# Nanobody design against a bacterial dUTPase

The target was bacterial deoxyuridine 5'-triphosphate nucleotidohydrolase (dUTPase).

Target sequence: MSPEDPRAPVLVPIQRQPGAQDLPLPERATPGSAGFDLHAAVTEETVLAPGARVLIPTGVSIAVPTGYEAQLRPRSGLALRHGIVLPNSPGTIDSDYRGEVKVILCNLGEEPFTVKRGDRIAQLVIAPVVYVEWVETTDLDDTQRGAGGFGHSGRRVRGVPVKETVKGSRGEES

Starting nanobody, numbered sequentially along its chain: EVQLVESGGGLVQAGGSLRLSCVASGITLGDRQMAWYRQPPGNERDWVATILLSVSAYADSVKGRFTVSRDNAKNTLYLQMNSLEPEDTATYYCWDDLEKIWGQGTLVTVSS

A model of the two together, with the target as the first chain:
Amino acid sequence: MSPEDPRAPVLVPIQRQPGAQDLPLPERATPGSAGFDLHAAVTEETVLAPGARVLIPTGVSIAVPTGYEAQLRPRSGLALRHGIVLPNSPGTIDSDYRGEVKVILCNLGEEPFTVKRGDRIAQLVIAPVVYVEWVETTDLDDTQRGAGGFGHSGRRVRGVPVKETVKGSRGEES
Amino acid sequence: EVQLVESGGGLVQAGGSLRLSCVASGITLGDRQMAWYRQPPGNERDWVATILLSVSAYADSVKGRFTVSRDNAKNTLYLQMNSLEPEDTATYYCWDDLEKIWGQGTLVTVSS
Repeated sequence: MSPEDPRAPVLVPIQRQPGAQDLPLPERATPGSAGFDLHAAVTEETVLAPGARVLIPTGVSIAVPTGYEAQLRPRSGLALRHGIVLPNSPGTIDSDYRGEVKVILCNLGEEPFTVKRGDRIAQLVIAPVVYVEWVETTDLDDTQRGAGGFGHSGRRVRGVPVKETVKGSRGEES
Repeated sequence: EVQLVESGGGLVQAGGSLRLSCVASGITLGDRQMAWYRQPPGNERDWVATILLSVSAYADSVKGRFTVSRDNAKNTLYLQMNSLEPEDTATYYCWDDLEKIWGQGTLVTVSS
């Protein structure tokens, strides 16, 4: 039972690279935003032609605490109005990464897109990860979905017939 | 088994100081995020302070009076509480954010 204080902050140390002191630290757009705006730390304007990809520095490095990841996500306005996406979204930053945070941008729009220093090019989200210990088994408990996979609509989906797993397979019935 | 054991609580007069300790076993504190919480009598548990590596943060009600620190050689988390006020009366708990575990708590009573 962990009624941990939901108001307690998750601390994420952040360091500005040399030459990025003119850029703000990542900021939430609103108090309710899940993510923090990341700014482009390009030294000169970078033009992203239609279909091109580019790696944009952000001028910051972070230390994500163990038990969490940082995710790089597209900004909805750039995606809608200019077709700018992060092709690896969400781009995961693991808790042991200390290098500069960089954003891969891809232009799926029809016009060139210019990245200027200080532009908000992505958002950074801090998310918990669970600690997993695999427990191997030969039999999974049944669920409503079962082996229904793709096409499952929350209704019954006929999965693979269970003829191979006949009830008597352990008792030699057919 | 992972355990957190708090100590250092007691009765103290307003304006006084106490240092709480939280000794960990079954885990290495290292660089993980750890926190102190407190539960005033009859109230819910409130966040007090969090530490990660060399950085820390504090609830507004304790800023400037409380300091969280750790000694990795002793696998121990500390809370230095200065300028104590009667409102600081609570059971204080250590929290390991990674394992989601609490210590047993140590009672601090601040008399006026």

All structures and binding effects here were predicted by computation, and none was measured.

## 1. L98→F

The binder's L98, in CDR3, rested against target T66. Replacing it with phenylalanine left computed binding about level, and the starting design remained the baseline. The ring also reached target G67, and the pose shifted, making some framework contacts and losing another with no clear net benefit.

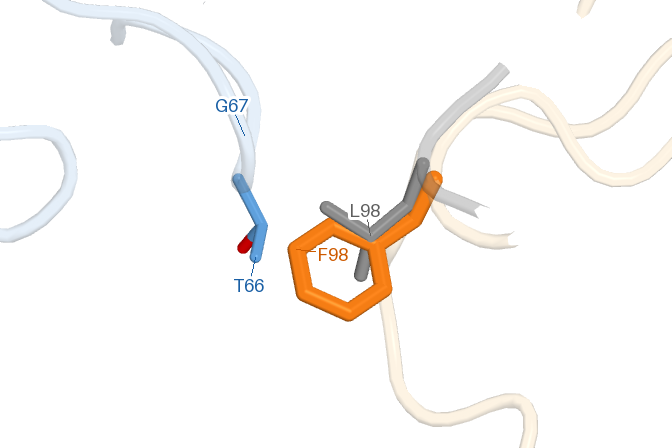
L98→F beside target T66 and G67, with the old side chain gray, the new one orange and target residues blue. Each close-up shows one of several predicted models, with close polar atoms joined by dashes; the text follows the consensus of the predictions, so the two can differ.

## 2. L29→I and L52→H

In the binder, L29 of CDR1 had no lasting target contact, while L52 of CDR2 lay against target L11, P13 and P65. Predicted affinity rose, and both replacements entered the baseline. In a shifted pose, H52 kept P13 and P65, and binder V55 also met P13. Its location made H52 the likelier cause, though neither replacement was tested alone.

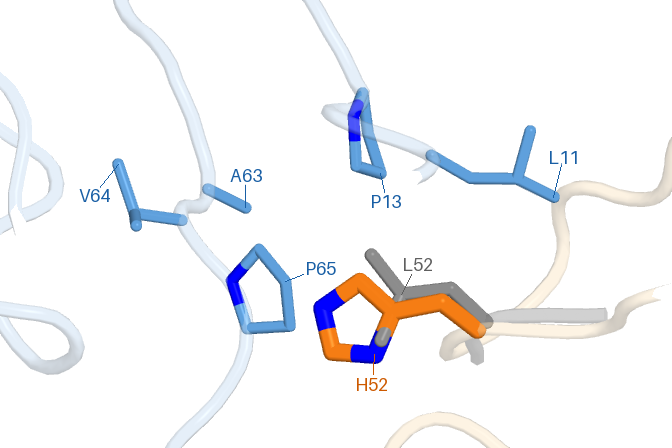
L52→H among target L11, P13, A63, V64 and P65.

## 3. L53→Y

The binder's L53, in CDR2, only grazed target P13, A63 and R98. With tyrosine there, computed binding went down. Y53 packed against A63 and hydrogen-bonded to R98, and binder H52 gained a bond to the target's L11 backbone. These added contacts did not explain the decline.

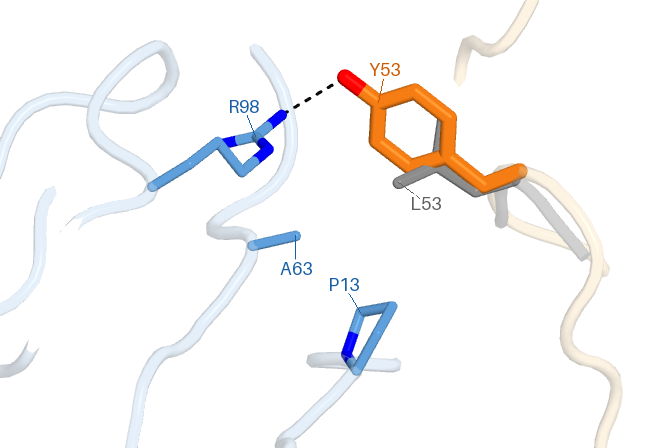
L53→Y near target P13, A63 and R98.

## 4. T50→Y and L53→V

This variant changed two CDR2 residues: T50, which sat against target L11, and the lightly engaged L53. Predicted affinity fell sharply, and no reliable pose emerged. Tyrosine may have been too bulky for the space beside L11, although valine could have shared the blame.

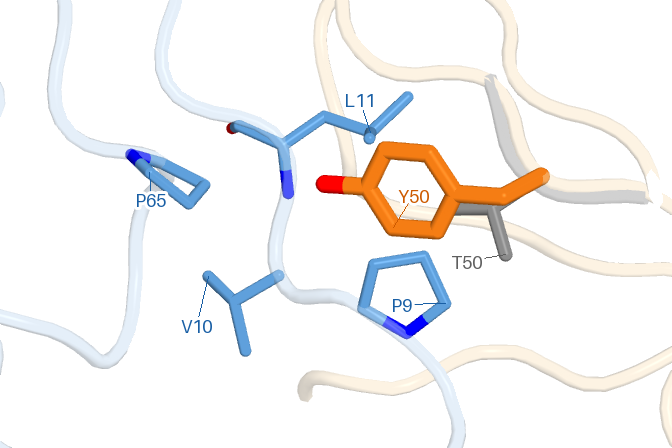
T50→Y laid onto the earlier design's pose, with target P9, V10, L11 and P65.

## 5. G26→Y and L53→T

Binder G26, in CDR1, had no stable partner, and L53 skimmed target P13, A63 and R98. Computed binding went down. Y26 remained unengaged and T53 brushed only P13, although binder H52 added contacts with target L11 and A63. Losing leucine's nonpolar reach was one possible cost.

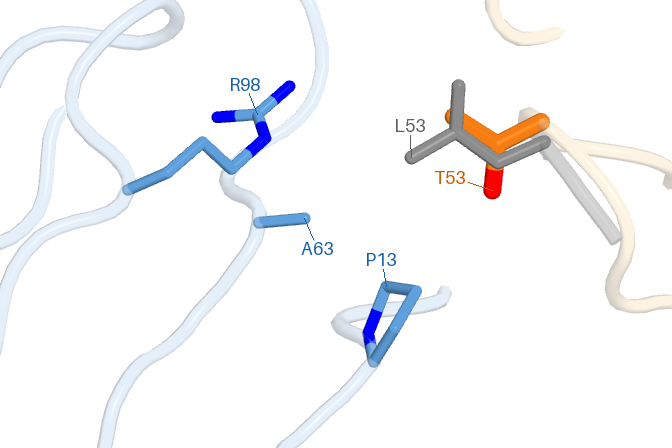
L53→T beside target P13, A63 and R98.

## 6. L53→N and D97→T

Alongside the peripheral L53, this variant replaced D97 of CDR3, which packed against target Y68 and hydrogen-bonded to it. The fall in predicted affinity was large, and the binder could not be placed with confidence. Removing the carboxylate that partnered Y68 was a plausible cause, but its effect could not be separated from that of N53.

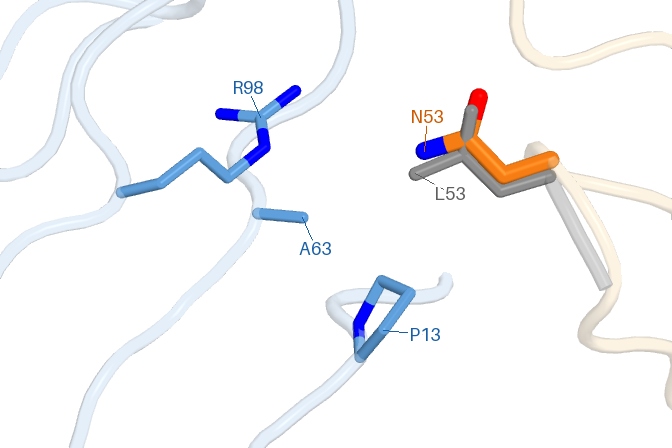
L53→N with target P13, A63 and R98.

## 7. D97→W

Here binder D97, the partner of target Y68, was replaced alone. Computed binding went down. Tryptophan left Y68 for target P3, A8, P9 and V10, while the binder's framework W47 lost P9. The new nonpolar packing apparently could not repay the loss of a well-placed hydrogen bond and existing contacts.

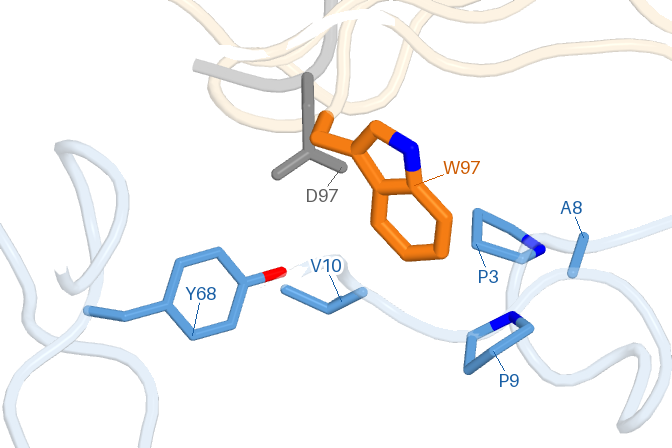
D97→W among target P3, A8, P9, V10 and Y68.

## 8. I51→P

The binder's I51, in CDR2, made only glancing contact with target L11. Predicted affinity fell steeply with proline, and no dependable pose was found. Proline lacks a backbone NH and restricts backbone angles, so it probably distorted the segment carrying binder residues 50 and 52.

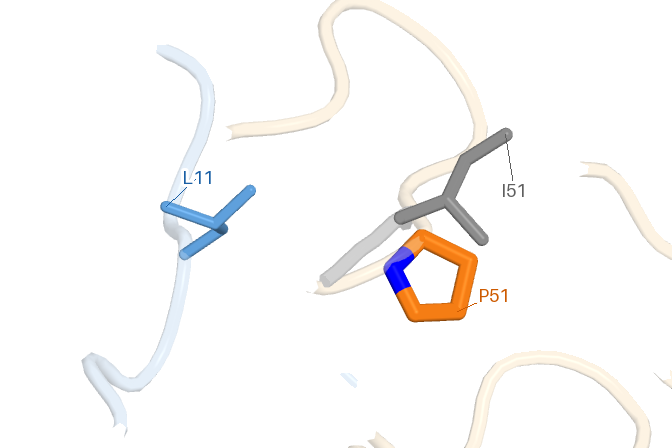
I51→P next to target L11.

## 9. E99→V and K100→I

In CDR3, E99 had no persistent target contact, while K100 lay against target E4. Making both nonpolar sent computed binding down. Neither new side chain engaged the target steadily, though binder H52 gained a bond to the target's L11 backbone. A lost attraction between lysine and glutamate may have contributed.

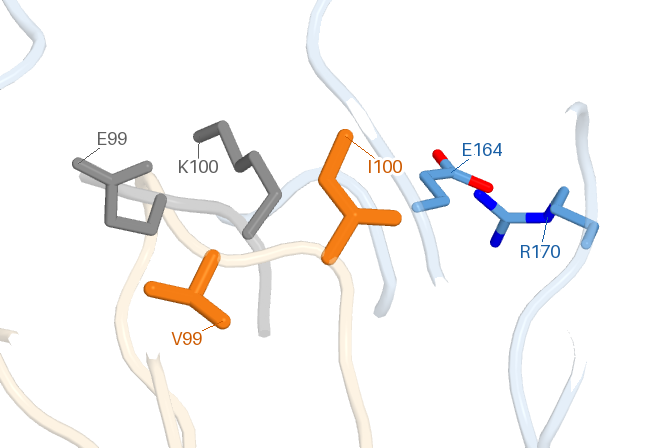
K100→I and E99→V, with the old binder laid onto the new pose and target E164 and R170 drawn.

## 10. Q33→Y and D97→W

Binder Q33, in CDR1, hydrogen-bonded to the backbone of target L11, and binder D97 bonded to target Y68. Predicted affinity fell far below the baseline, leaving no trustworthy pose. Because D97→W alone had cost less, tyrosine seemed to add harm, perhaps by removing a second polar anchor or crowding the target backbone.

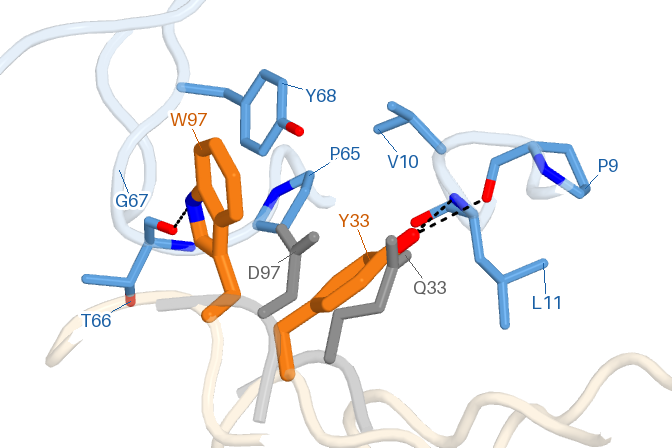
Q33→Y and D97→W with target P9 to L11 and P65 to Y68.

## 11. K100→Y

The binder's K100, which touched target E4, was now replaced by itself. Computed binding went down. Y100 packed against target M1 and hydrogen-bonded to its backbone. As with isoleucine, the positive charge was gone, and holding a probably mobile chain end may have been poor compensation.

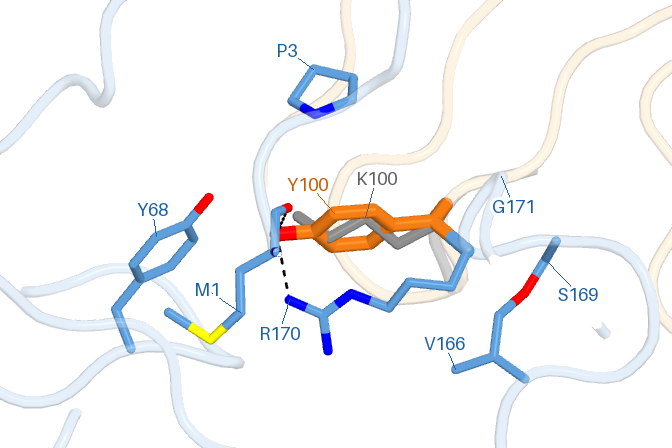
K100→Y, with the old binder laid onto the new pose and target residues including M1, P3 and Y68.

## 12. S56→T and L98→F

S56 of CDR2 brushed target L11, and L98 of CDR3 leaned on target T66. Computed binding went up, making this variant the baseline. T56 still only grazed L11, F98 covered T66 and G67, and binder H52 bonded to the L11 backbone. Since L98→F had been neutral in the starting design, the gain could have come from threonine, from the pair, or from phenylalanine in its altered surroundings.

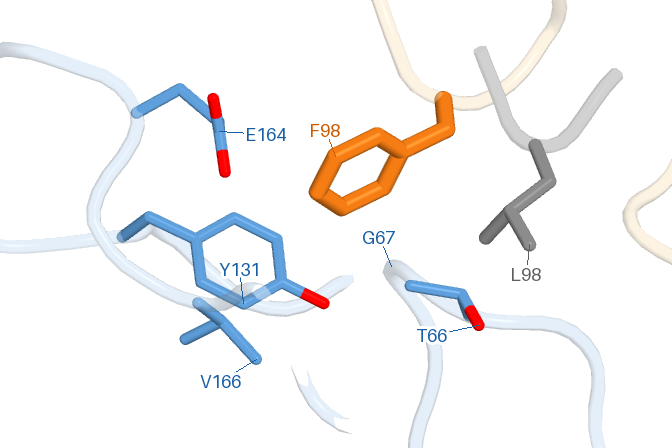
L98→F with target T66, G67, Y131, E164 and V166.

## 13. D31→S and D97→G

Of these two binder aspartates, D31 in CDR1 had no steady partner, whereas D97 held target Y68. Predicted affinity fell heavily. The S31 backbone bonded to target T66, G97 made no lasting contact, and binder H52 moved its hydrogen bond from target L11 to A63. Losing Y68 fitted the other results at position 97, though serine's share was unknown.

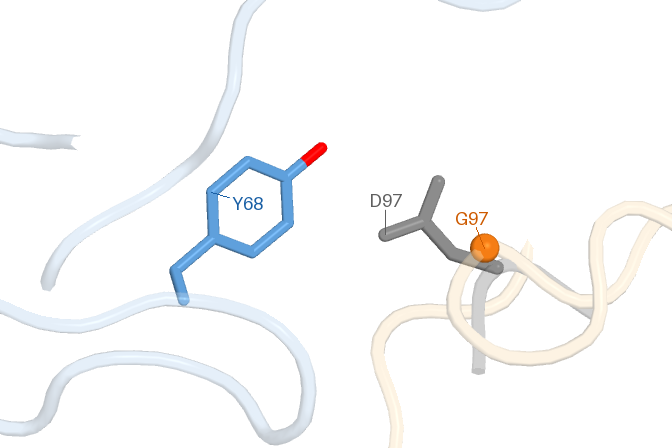
D97→G beside target Y68.

## 14. Q33→N and V55→A

Binder Q33 bonded to the target's L11 backbone and touched P65, while V55 of CDR2 rested on target P13. Predicted affinity was essentially unchanged, so the baseline stood. N33 kept glutamine's contacts, adding a bond to the target's P9 backbone and packing on V10. A55 met target L11 instead of P13, and binder D31 bonded to target T66. The shorter amide appeared able to do glutamine's job, but the extra contacts brought no clear gain.

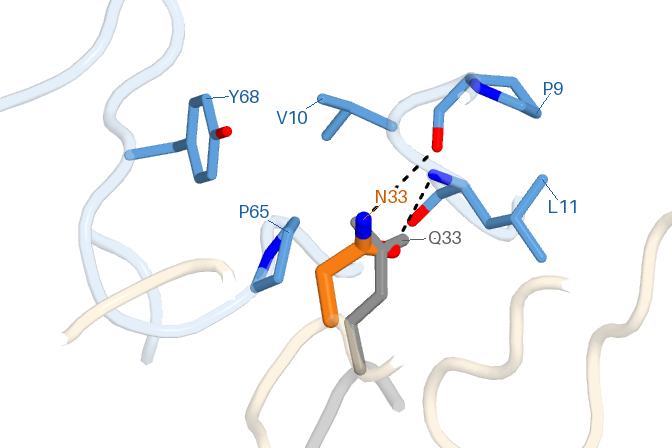
Q33→N among target P9, V10, L11, P65 and Y68.

## 15. T50→P

The binder's T50 packed against target L11. With proline, predicted affinity rose, and the replacement was carried forward. P50 spanned target A8, P9 and L11. Binder D31 gained hydrogen bonds to target T66, and binder Q33 bonded to the P9 backbone, while L11 lost its bond from binder H52 and its contact with binder A57. The compact ring probably suited this nonpolar stretch better than threonine or bulky tyrosine. Proline had done the opposite at neighboring position 51, showing how local its effects could be.

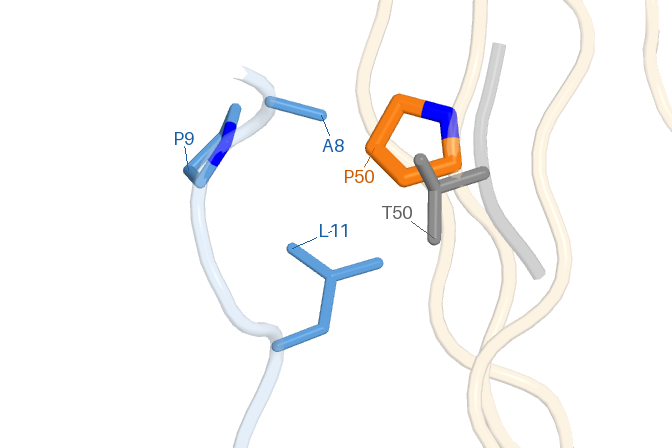
T50→P against target A8, P9 and L11.

## 16. I51→V and L53→F

Both CDR2 residues touched the target lightly, I51 at L11 and L53 at P13, A63 and R98. The pair sent computed binding down. V51 still skimmed L11, but F53 grazed only R98. Binder H52 switched its hydrogen bond from target A63 to L11, and binder V55 lost L11. These marginal residues may have mattered by positioning their neighbors.

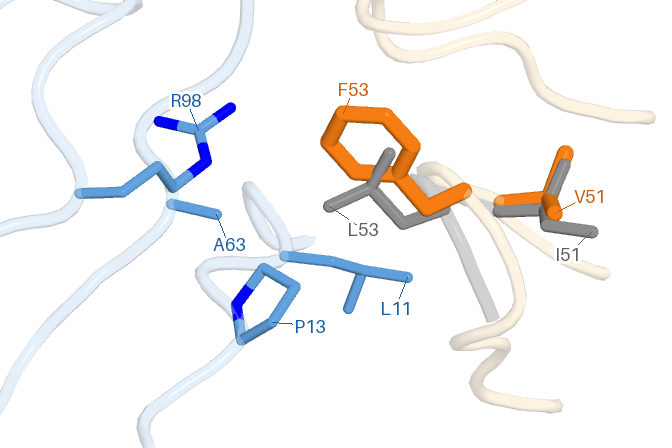
L53→F and I51→V with target L11, P13, A63 and R98.

## 17. P50→T and H52→Y

Binder P50 covered target A8, P9 and L11, while binder H52 packed against target L11, P13 and P65 and bonded to the A63 backbone. Predicted affinity fell. Y52 packed more widely and bonded to the target's V64 backbone, but T50 reached only L11. The bonds from binder D31 to target T66 and from binder Q33 to target P9 disappeared. Undoing the helpful proline likely contributed, leaving tyrosine's own effect uncertain.

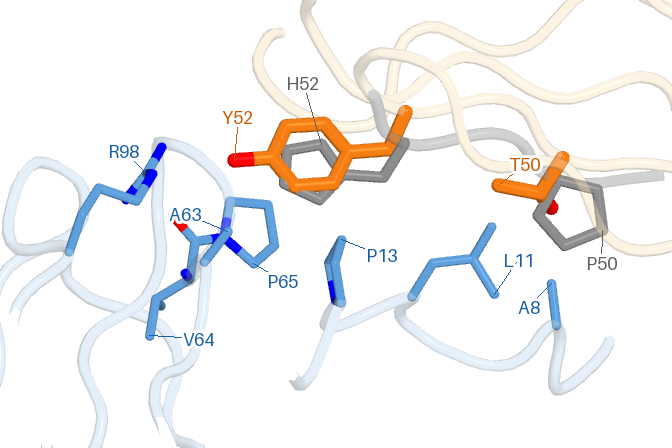
H52→Y and P50→T with target residues including A8, L11, P13, V64 and P65.

## The resulting design

The best design was variant 15, carrying L29→I, T50→P, L52→H, S56→T and L98→F. Its computed binding was far above that of the start, and its modelled interface was moderately confident.

Final sequence: EVQLVESGGGLVQAGGSLRLSCVASGITIGDRQMAWYRQPPGNERDWVAPIHLSVTAYADSVKGRFTVSRDNAKNTLYLQMNSLEPEDTATYYCWDDFEKIWGQGTLVTVSS

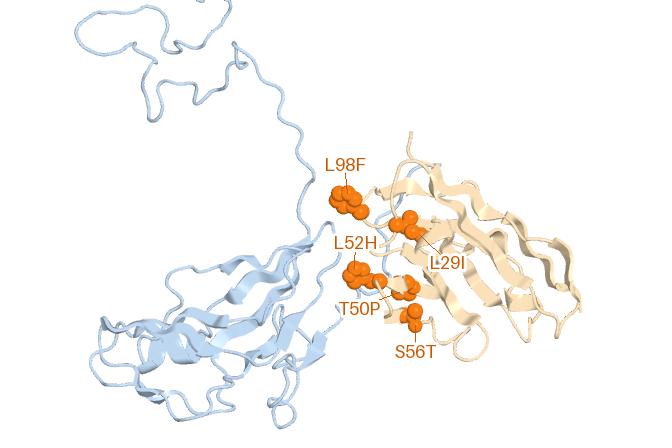
The whole final complex, with the target pale blue, the binder pale orange and side chains that differ from the start as orange spheres.

The predictions favored a binder that packed against two target loop segments, R7 to P13 and A63 to G67, and hydrogen-bonded to their exposed backbone. Nonpolar binder residues covered the first: aromatic W47, compact P50 and V55. Binder H52 bridged the segments with a ring able both to pack and to bond, while leucine or phenylalanine at binder position 98 covered target T66. The preferred polar anchors were an amide at position 33 for the target's P9 and L11 backbone, binder D31 for target T66, and especially aspartate at 97 for target Y68.

The predictions also favored keeping the binder's I51, L53 and positively charged K100. They disfavored proline at 51 and every tested replacement of D97, as well as tyrosine at 33 or 50, although those tyrosines appeared only in paired replacements. Extra contacts alone were no reliable sign of higher predicted affinity.